The target is an ImmA/IrrE family metallo-endopeptidase from Lactococcus.

Target sequence: MNFELKEFTNISNCYHSFNVINEEHFEAYCEYLIKEMSYYFNKTLPKGLSILNPNPLKDLPQYFYPNTIYLHIGDGLRESQVTYQLAHEMCHYFISTGIKNDSLAYFEESLCELSSHFFLRKKTKFYLNSGLIDLVEYAHYLTDYSSDELASATECDLYFSTSYYRYDRNNNKHIVKLLLPIFENNPTLWEEVPNLAEIEASTIGELLDLWKNKATAVHKKAIQEIQNIFK

Starting binder: MKFKSKKQLRFALKFLLMILKEFYGVDLSVDDFDLDSFDDEEIVEQIVEIIRKKNSSLSKSYIKSFLRFGASMWDLFDDDFFD

Structure prediction before any mutation:
Amino acid sequence: MNFELKEFTNISNCYHSFNVINEEHFEAYCEYLIKEMSYYFNKTLPKGLSILNPNPLKDLPQYFYPNTIYLHIGDGLRESQVTYQLAHEMCHYFISTGIKNDSLAYFEESLCELSSHFFLRKKTKFYLNSGLIDLVEYAHYLTDYSSDELASATECDLYFSTSYYRYDRNNNKHIVKLLLPIFENNPTLWEEVPNLAEIEASTIGELLDLWKNKATAVHKKAIQEIQNIFK
Amino acid sequence: MKFKSKKQLRFALKFLLMILKEFYGVDLSVDDFDLDSFDDEEIVEQIVEIIRKKNSSLSKSYIKSFLRFGASMWDLFDDDFFD
Repeated sequence: MNFELKEFTNISNCYHSFNVINEEHFEAYCEYLIKEMSYYFNKTLPKGLSILNPNPLKDLPQYFYPNTIYLHIGDGLRESQVTYQLAHEMCHYFISTGIKNDSLAYFEESLCELSSHFFLRKKTKFYLNSGLIDLVEYAHYLTDYSSDELASATECDLYFSTSYYRYDRNNNKHIVKLLLPIFENNPTLWEEVPNLAEIEASTIGELLDLWKNKATAVHKKAIQEIQNIFK
Repeated sequence: MKFKSKKQLRFALKFLLMILKEFYGVDLSVDDFDLDSFDDEEIVEQIVEIIRKKNSSLSKSYIKSFLRFGASMWDLFDDDFFD
């Protein structure tokens, strides 16, 4: 049976046999993240969004346009896992219809993966500065989930232009490692990310040029830094 | 809503106020609340009332959901998590 977040989203578990040990934790993790991401993306809180954690076993978390997200949260209901998976799919949700050219979809996937790390690290820093000693200690468990994924990535060719490279997780993680400091130094840049769905482009260079031209003046330097990565 | 101890209540309130300061600019401390003179249900209503006076756009259910979240984090920390 389904359950819902109270003000702005619907969270649905498809079965009571999906044993979410604490539905209030699941709702709170989702509400925290959705609120924070809506702020950073400069978007209104979602209306009519369904977040489902079906039992059993969907293959991967996935956003289904326009208003459905599937998660694959394990039995332990870890805050890190919820934050990681939901941030990725919420980033797709805010981009909406997505980057139009399938050969450039790897950039969207990389941004969605980046959002997982960005918001986990943001929450970690928030908890570290809380002054609540148990929460400060707990914050390290959030960081471990992100750090291990990024440490394993190896350098790869960033200029692939075929649709098959959008599923190359090593390439996407490498892009995340390069983008993360840019976004953490320029956190309002998330406001420009939904605009990528409005851009018709054939190459990554054309996409980034058009994106920079569409962006507000304060973000053009940060987008230039991103362009430099893909030269 | 019930709390297992005054320690859990204080933690849950601190957590809620931390969230509200970050996202809503509500600048309150635990000391702005009387946690000693009332039962838990009355304390929760006081929390909702004081917070809504500061920011009336915050619904009762929204405030309570983060208060419950803070209480649940306390339970996690009190028992097994740090073994």

All structures and binding outcomes described here are computed predictions, not measurements.

## Round 1: positions 72 and 77

For S to N at position 72 and F to Y at position 77, the prediction is poorer binding. In the starting binder's third helix, S72 hydrogen-bonds to target H25, and F77 lies against target D134, L135 and Y138. The variant cannot be placed reliably on the target, so its contacts are unknown. The starting binder remains the working design, the best so far and the basis for the next round.

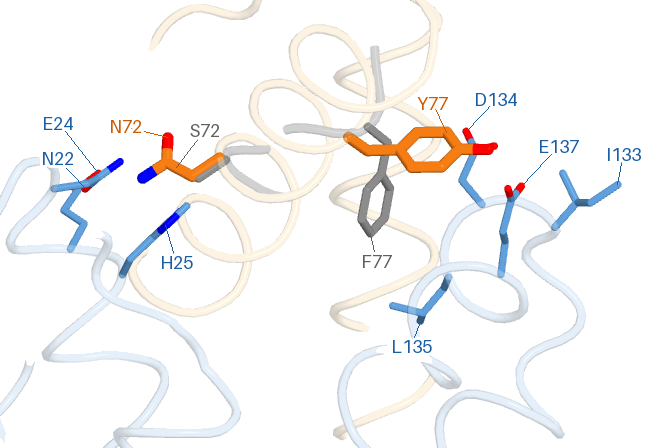
F to Y at position 77 and S to N at position 72 on the earlier pose, with old side chains gray, new ones orange and target residues, including H25, D134 and L135, blue. Dashes in these pictures mark polar contacts in a single prediction; the text goes by what most predictions agree on, which may be fewer bonds.

## Round 2: positions 11 and 77

In the modelled complex, a variant with F to M at both positions 11 and 77 binds far less favorably than the working design. Binder F11, in helix 1, rests on target L132, close to the patch under binder F77. Trading both rings for flexible chains may weaken the hold on this region, though no dependable pose confirms it. Both swaps are dropped.

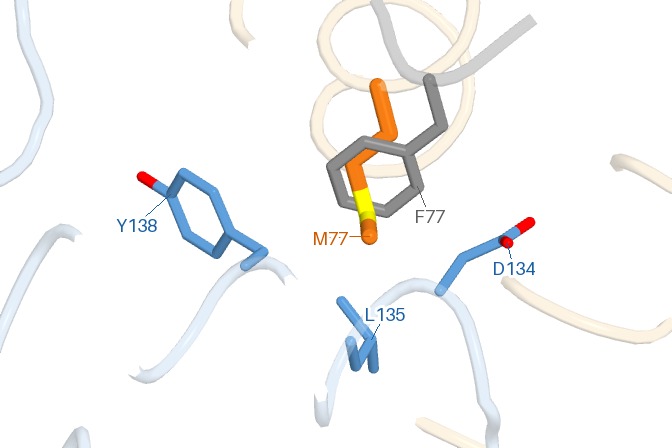
F to M at position 77, beside target D134, L135 and Y138.

## Round 3: positions 15 and 81

Introducing F to A at position 15 and F to L at position 81 sharply decreases predicted affinity, and neither is kept. Binder F15 meets target Y127 and L135, while binder F81 meets target Y138 and Y141. The variant's placement is uncertain, but lost nonpolar surface is a plausible cause, since alanine retains only a methyl group.

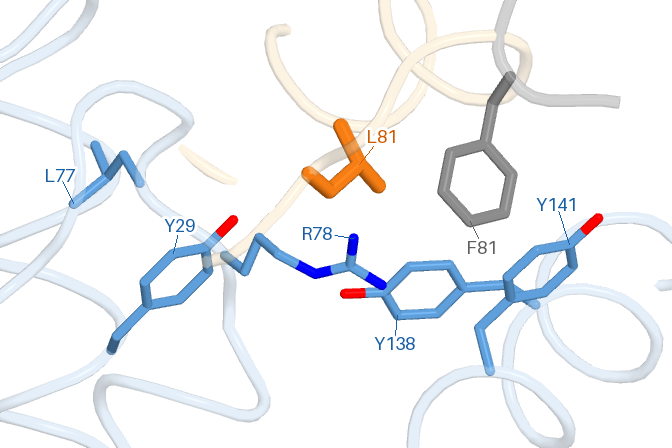
F to L at position 81, overlaid on the earlier pose near target Y138 and Y141.

## Round 4: positions 77 and 81

Introduced together, F to R at position 77 and F to V at position 81 are a large setback for predicted binding. Both binder rings lie against target Y138, and a charged arginine and a short valine probably cover that surface poorly. No clear pose emerges, and the working design stands.

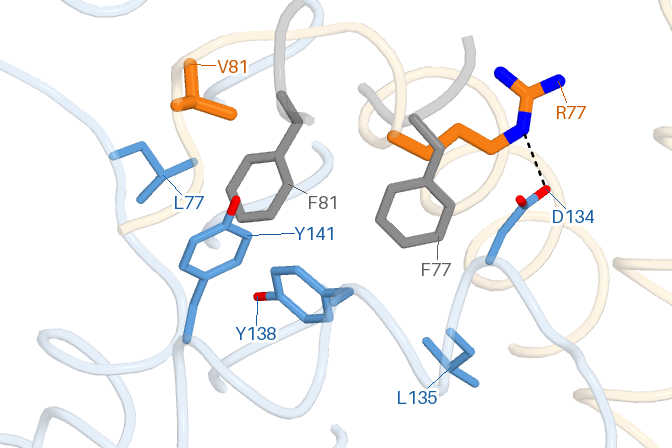
F to R at position 77 and F to V at position 81, with target L135, Y138 and Y141.

## Round 5: positions 24 and 77

Where Y to W at position 24 accompanies F to W at position 77, computed affinity falls, and the pair is discarded. Binder Y24, in helix 1, originally leans on target K35. Both sites stay aromatic, so tryptophan may be too bulky for at least one, but the new complex is too uncertain to show which.

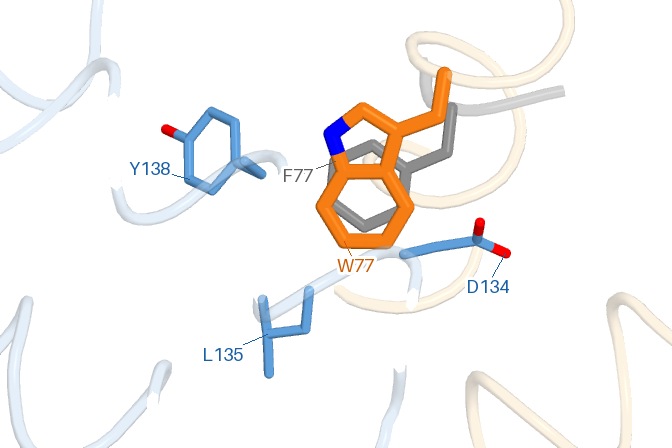
F to W at position 77, with target D134, L135 and Y138.

## Round 6: positions 15, 65 and 82

With F to M at position 15, S to I at position 65 and F to Y at position 82, predicted affinity goes up. This variant becomes the working design.

In helix 3, binder S65 only grazes target E31, whereas I65 settles against target E27 and A28 in a shifted pose. Binder M15 keeps target L135 but loses Y127, and binder Y82 gives up the old ring's steady contacts with target D134, E137 and Y138. Isoleucine's added nonpolar surface may outweigh these losses, although its contribution is not isolated.

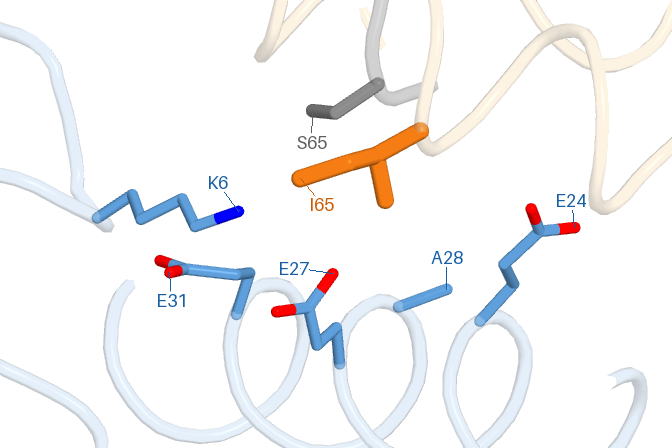
S to I at position 65, near target E27, A28 and E31.

## Round 7: positions 14 and 69

The computed verdict on K to E at position 14 and F to M at position 69 is improved binding, and both carry forward. Binder E14 touches target L132 as the lysine did. Binder M69 retains target A28 and Y29 but lacks the ring's contact with H25. Elsewhere, binder M18 gains target Y127, and binder I19 loses target F126. A flexible methionine may fit the target helix more easily, but these changes do not clearly explain the gain.

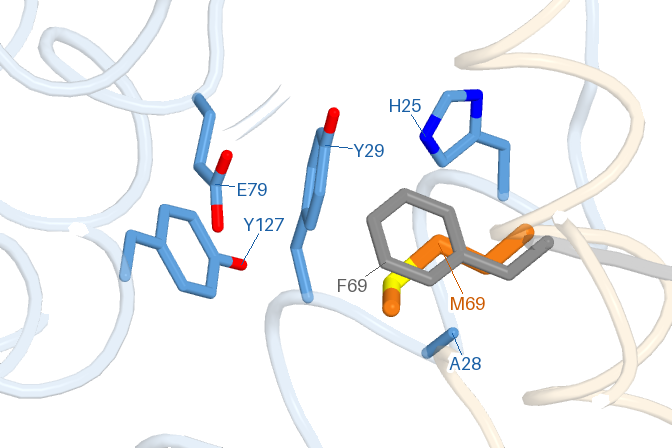
F to M at position 69, among target H25, A28 and Y29.

## Round 8: positions 23 and 73

Modelled with the target, the variant carrying F to R at position 23 and M to L at position 73 binds much less favorably than the working design and is set aside. Binder F23 sits against target Y32, K35 and E36, and binder M73 against target Y138. Replacing a ring with a charge is the more drastic swap, but without a trustworthy pose the cause remains open.

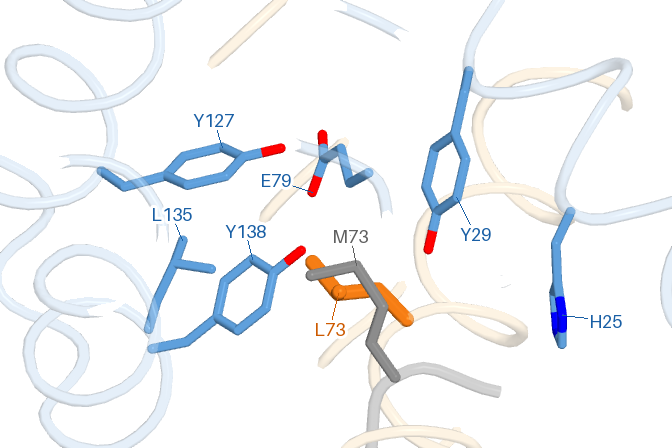
M to L at position 73, near target Y29, L135 and Y138.

## Round 9: positions 23 and 59

Introducing F to R at position 23 with S to T at position 59 greatly lowers predicted affinity, so the working design is unchanged. Binder S59, in a loop, touches target N10; the variant's contacts cannot be assigned. Two large losses now share R23, suggesting that a positive charge near target K35 is a poor substitute for the ring.

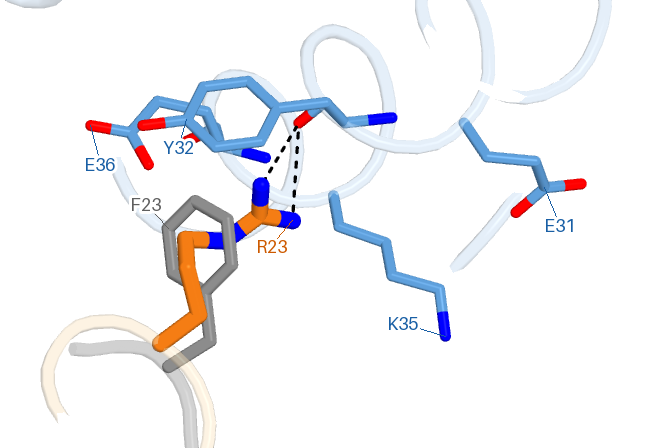
F to R at position 23, beside target Y32, K35 and E36.

## Round 10: positions 11 and 65

In this binder, F to M at position 11 and I to T at position 65 are a major setback for predicted binding and are not retained. Binder F11 covers target L132, and binder I65 spans target E27, A28 and E31. Methionine lacks the flat ring, and threonine is smaller and more polar than isoleucine. Either could loosen the packing, though the variant has no reliable pose.

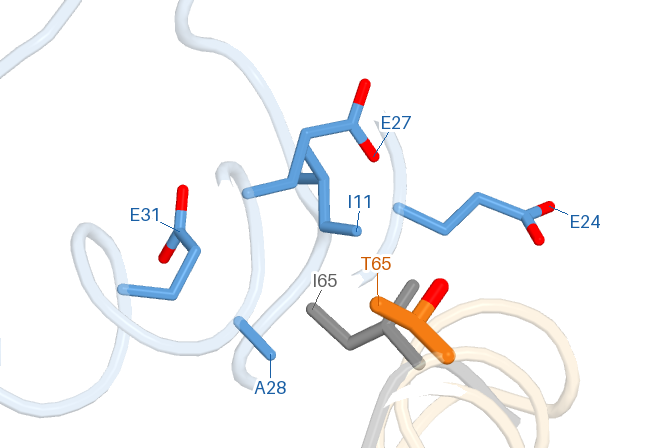
I to T at position 65, superimposed on the earlier pose beside target E27, A28 and E31.

## Round 11: positions 59, 60 and 62

Where S to T at position 59, K to R at position 60 and Y to D at position 62 are made, expected affinity declines. None is adopted.

Binder T59 loses the serine's contact with target N10, and position 60 has no lasting contact before or after. In helix 3, D62 trades tyrosine's packing against target I11 and E31 for a salt bridge to target K35. The pose shifts: binder M18, I19 and F66 gain target L132, F126 and K35, respectively, while binder E14, M18 and F23 lose target L132, Y127 and Y32. In this setting, the new contacts apparently fail to repay the losses.

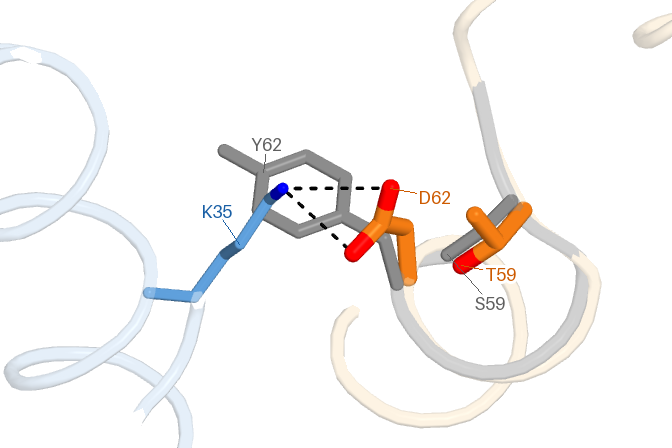
Y to D at position 62 and S to T at position 59, with target K35 and the old binder laid onto the new pose.

## Round 12: positions 15, 62 and 77

For M to F at position 15, Y to D at position 62 and F to L at position 77, predicted affinity drops steeply, and the working design stays. There, binder M15 and F77 share target L135, while binder Y62 meets target I11 and E31. The variant's pose is unresolved. Position 15 merely regains its original residue, but every variant altering F77 has lost ground, so leucine may be an inadequate replacement.

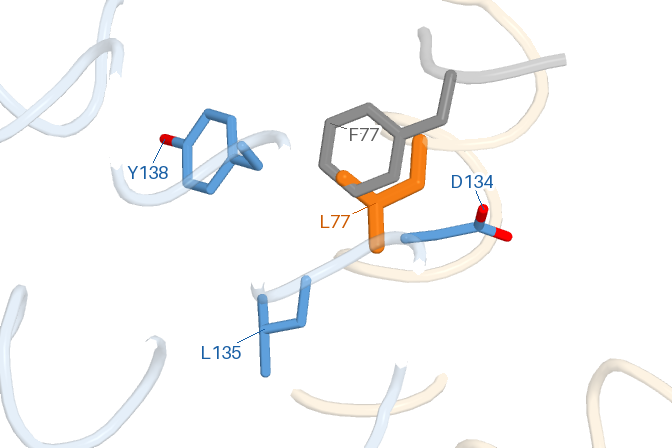
F to L at position 77, alongside target D134, L135 and Y138.

## Round 13: positions 18, 19 and 68

The predicted result of M to A at position 18, I to D at position 19 and R to K at position 68 is much poorer binding. Binder M18 reaches target F126, Y127, S130 and L135, binder I19 touches target Y32, and binder R68 forms a salt bridge with target E24. Alanine is unlikely to fill methionine's space, but no credible pose is available and the swaps cannot be separated. The variant is discarded.

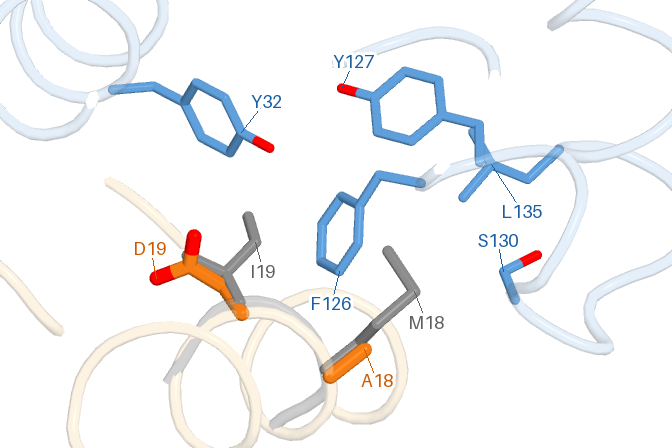
M to A at position 18 and I to D at position 19 on the earlier pose, with target Y32, F126 and Y127.

## Round 14: positions 15, 19 and 62

In the computed complex, the variant with M to F at position 15, I to D at position 19 and Y to D at position 62 binds more favorably than the working design and replaces it.

Binder F15 reaches target Y32 and Y127 as well as L135, methionine's only partner. Binder D19 keeps the packing against target Y32, adds a hydrogen bond to it that isoleucine's side chain cannot make, and touches target F126. Binder D62 again leaves target I11 and E31 for a salt bridge with K35. As the pose shifts, binder F23 exchanges target Y32 and K35 for Y39 and Y40, binder F66 gains target K35, and binder M18 loses target Y127.

Each swap has already appeared in a losing combination, so its value seems to depend on its companions. Round 12 differs only in having I19 and L77, which points to D19, the retained F77, or both.

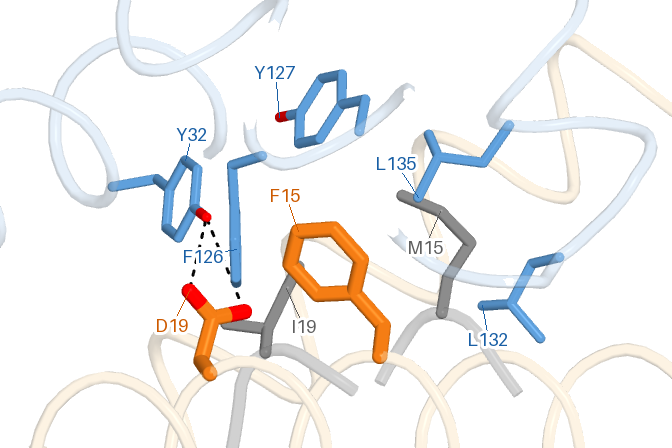
M to F at position 15 and I to D at position 19, with target Y32, F126, Y127 and L135.

## Round 15: positions 68, 77 and 82

Introducing R to G at position 68, F to D at position 77 and Y to H at position 82 severely reduces modelled affinity, and all are dropped. Binder R68 now forms salt bridges with target E27 and E31, while binder Y82 touches target E137 and hydrogen-bonds to the backbone of target D134. The variant has no settled pose, but glycine removes the charge and may destabilize helix 3, and binder D77 may repel target D134.

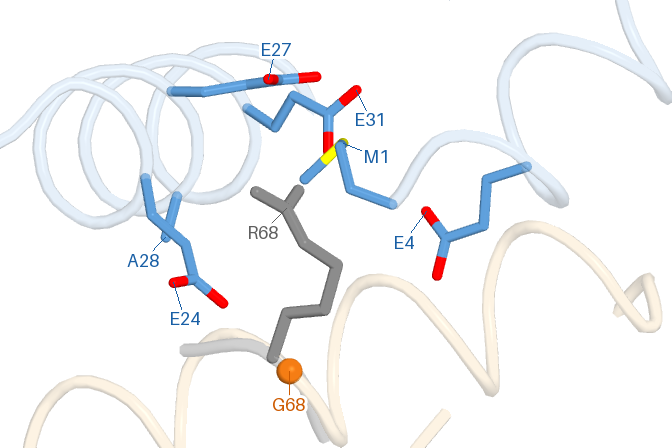
R to G at position 68, placed on the earlier pose near target E24, E27 and E31.

## Round 16: positions 66 and 73

Made together, F to Y at position 66 and M to L at position 73 are an improvement for predicted binding and enter the working design. Both helix 3 sites keep their partners: target Y32 and K35 for position 66, and target Y138 for position 73. Binder Y24 also gains a hydrogen bond to target K35, so a subtle adjustment of fit may be responsible. The tolerance of leucine here strengthens the suspicion that arginine caused the loss in round 8.

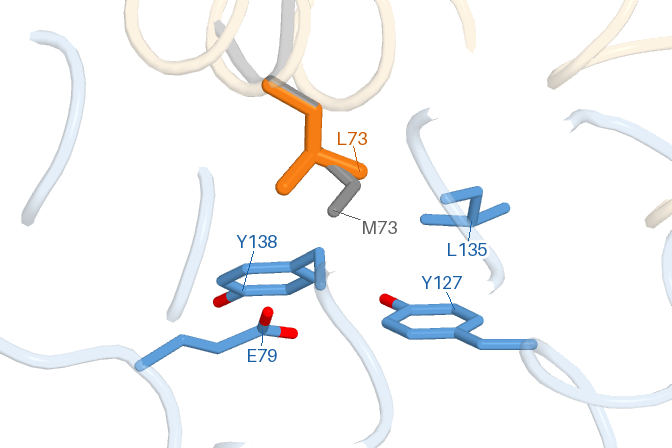
M to L at position 73, with target Y127, L135 and Y138.

## Round 17: positions 15, 23 and 62

Where F to L at position 15, F to A at position 23 and D to Y at position 62 are combined, predicted affinity plunges, and the working design is retained. Binder F15 contacts target Y32, Y127 and L135, binder F23 rests on target Y39, and binder D62 pairs with target K35. Losing two rings and a salt bridge together probably removes too much support, though the new arrangement is undetermined.

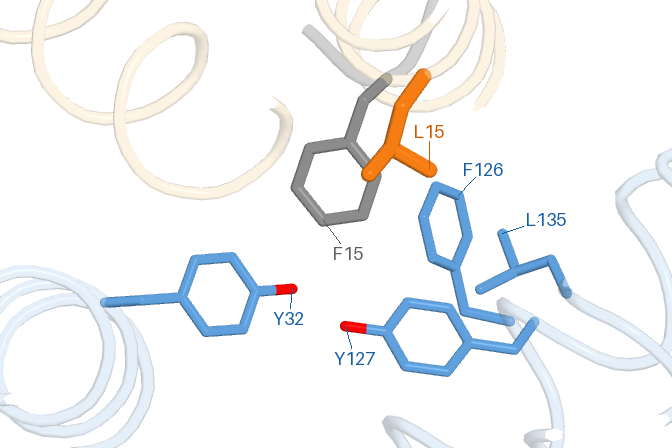
F to L at position 15, among target Y32, Y127 and L135.

## Round 18: positions 24 and 77

With Y to L at position 24 and F to Y at position 77, predicted affinity goes down sharply, and neither swap survives. Binder L24 loses the hydrogen bond to target K35 and finds no stable partner. Binder Y77 stays against target D134 and hydrogen-bonds to its backbone, but leaves target L135 and Y138. Elsewhere, binder F11 gains target L135 and binder I65 gains target Y32, while binder M69 loses target A28. The added hydroxyl may draw the ring away from its nonpolar patch, although the loss at position 24 could matter as much.

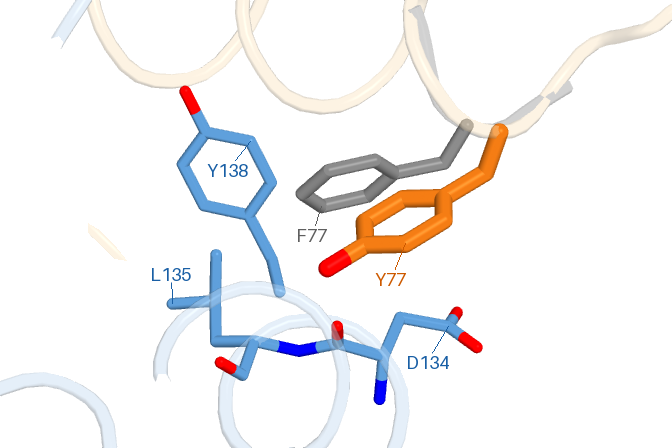
F to Y at position 77, near target D134, L135 and Y138.

## What the predictions favor

The best design overall comes from round 16 and is predicted to bind far better than the starting binder. It differs from the start by carrying E14, D19, D62, I65, Y66, M69, L73 and Y82, and its interface is modelled with confidence.

Final binder: MKFKSKKQLRFALEFLLMDLKEFYGVDLSVDDFDLDSFDDEEIVEQIVEIIRKKNSSLSKSDIKIYLRMGASLWDLFDDDFYD

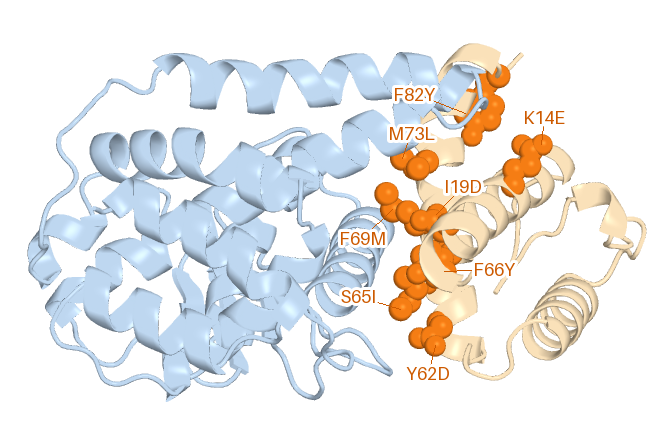
The whole final complex, with the target pale blue, the binder pale orange and side chains that differ from the start as orange spheres.

The predictions favor a largely nonpolar face built from binder helices 1 and 3. In helix 1, this means phenylalanine at position 11 for target L132, at 15 for target Y32, Y127 and L135, and at 23 for target Y39, with methionine at 18 across target F126, S130 and L135. In helix 3, it means isoleucine at 65 against target E31 and K35, tyrosine at 66 against target Y32 and K35, and a flexible methionine at 69 over target A28, Y29, Y32 and E79. Binder L73, L76 and F77 gather around target Y138.

The favored polar residues have specific partners: binder D19, Y24 and D75 hydrogen-bond to target Y32, K35 and H25, respectively, while binder D62 and R68 form salt bridges with target K35 and E31.

Because the swaps always come in groups, these preferences describe combinations more securely than single residues. Within that limit, the predictions argue against alanine at binder positions 15, 18 or 23, arginine at 23, methionine at 11, and tryptophan or leucine at 24. Most consistently, they favor keeping phenylalanine at 77, where every replacement tried, whether aliphatic, charged or aromatic, belongs to a variant with weaker predicted binding.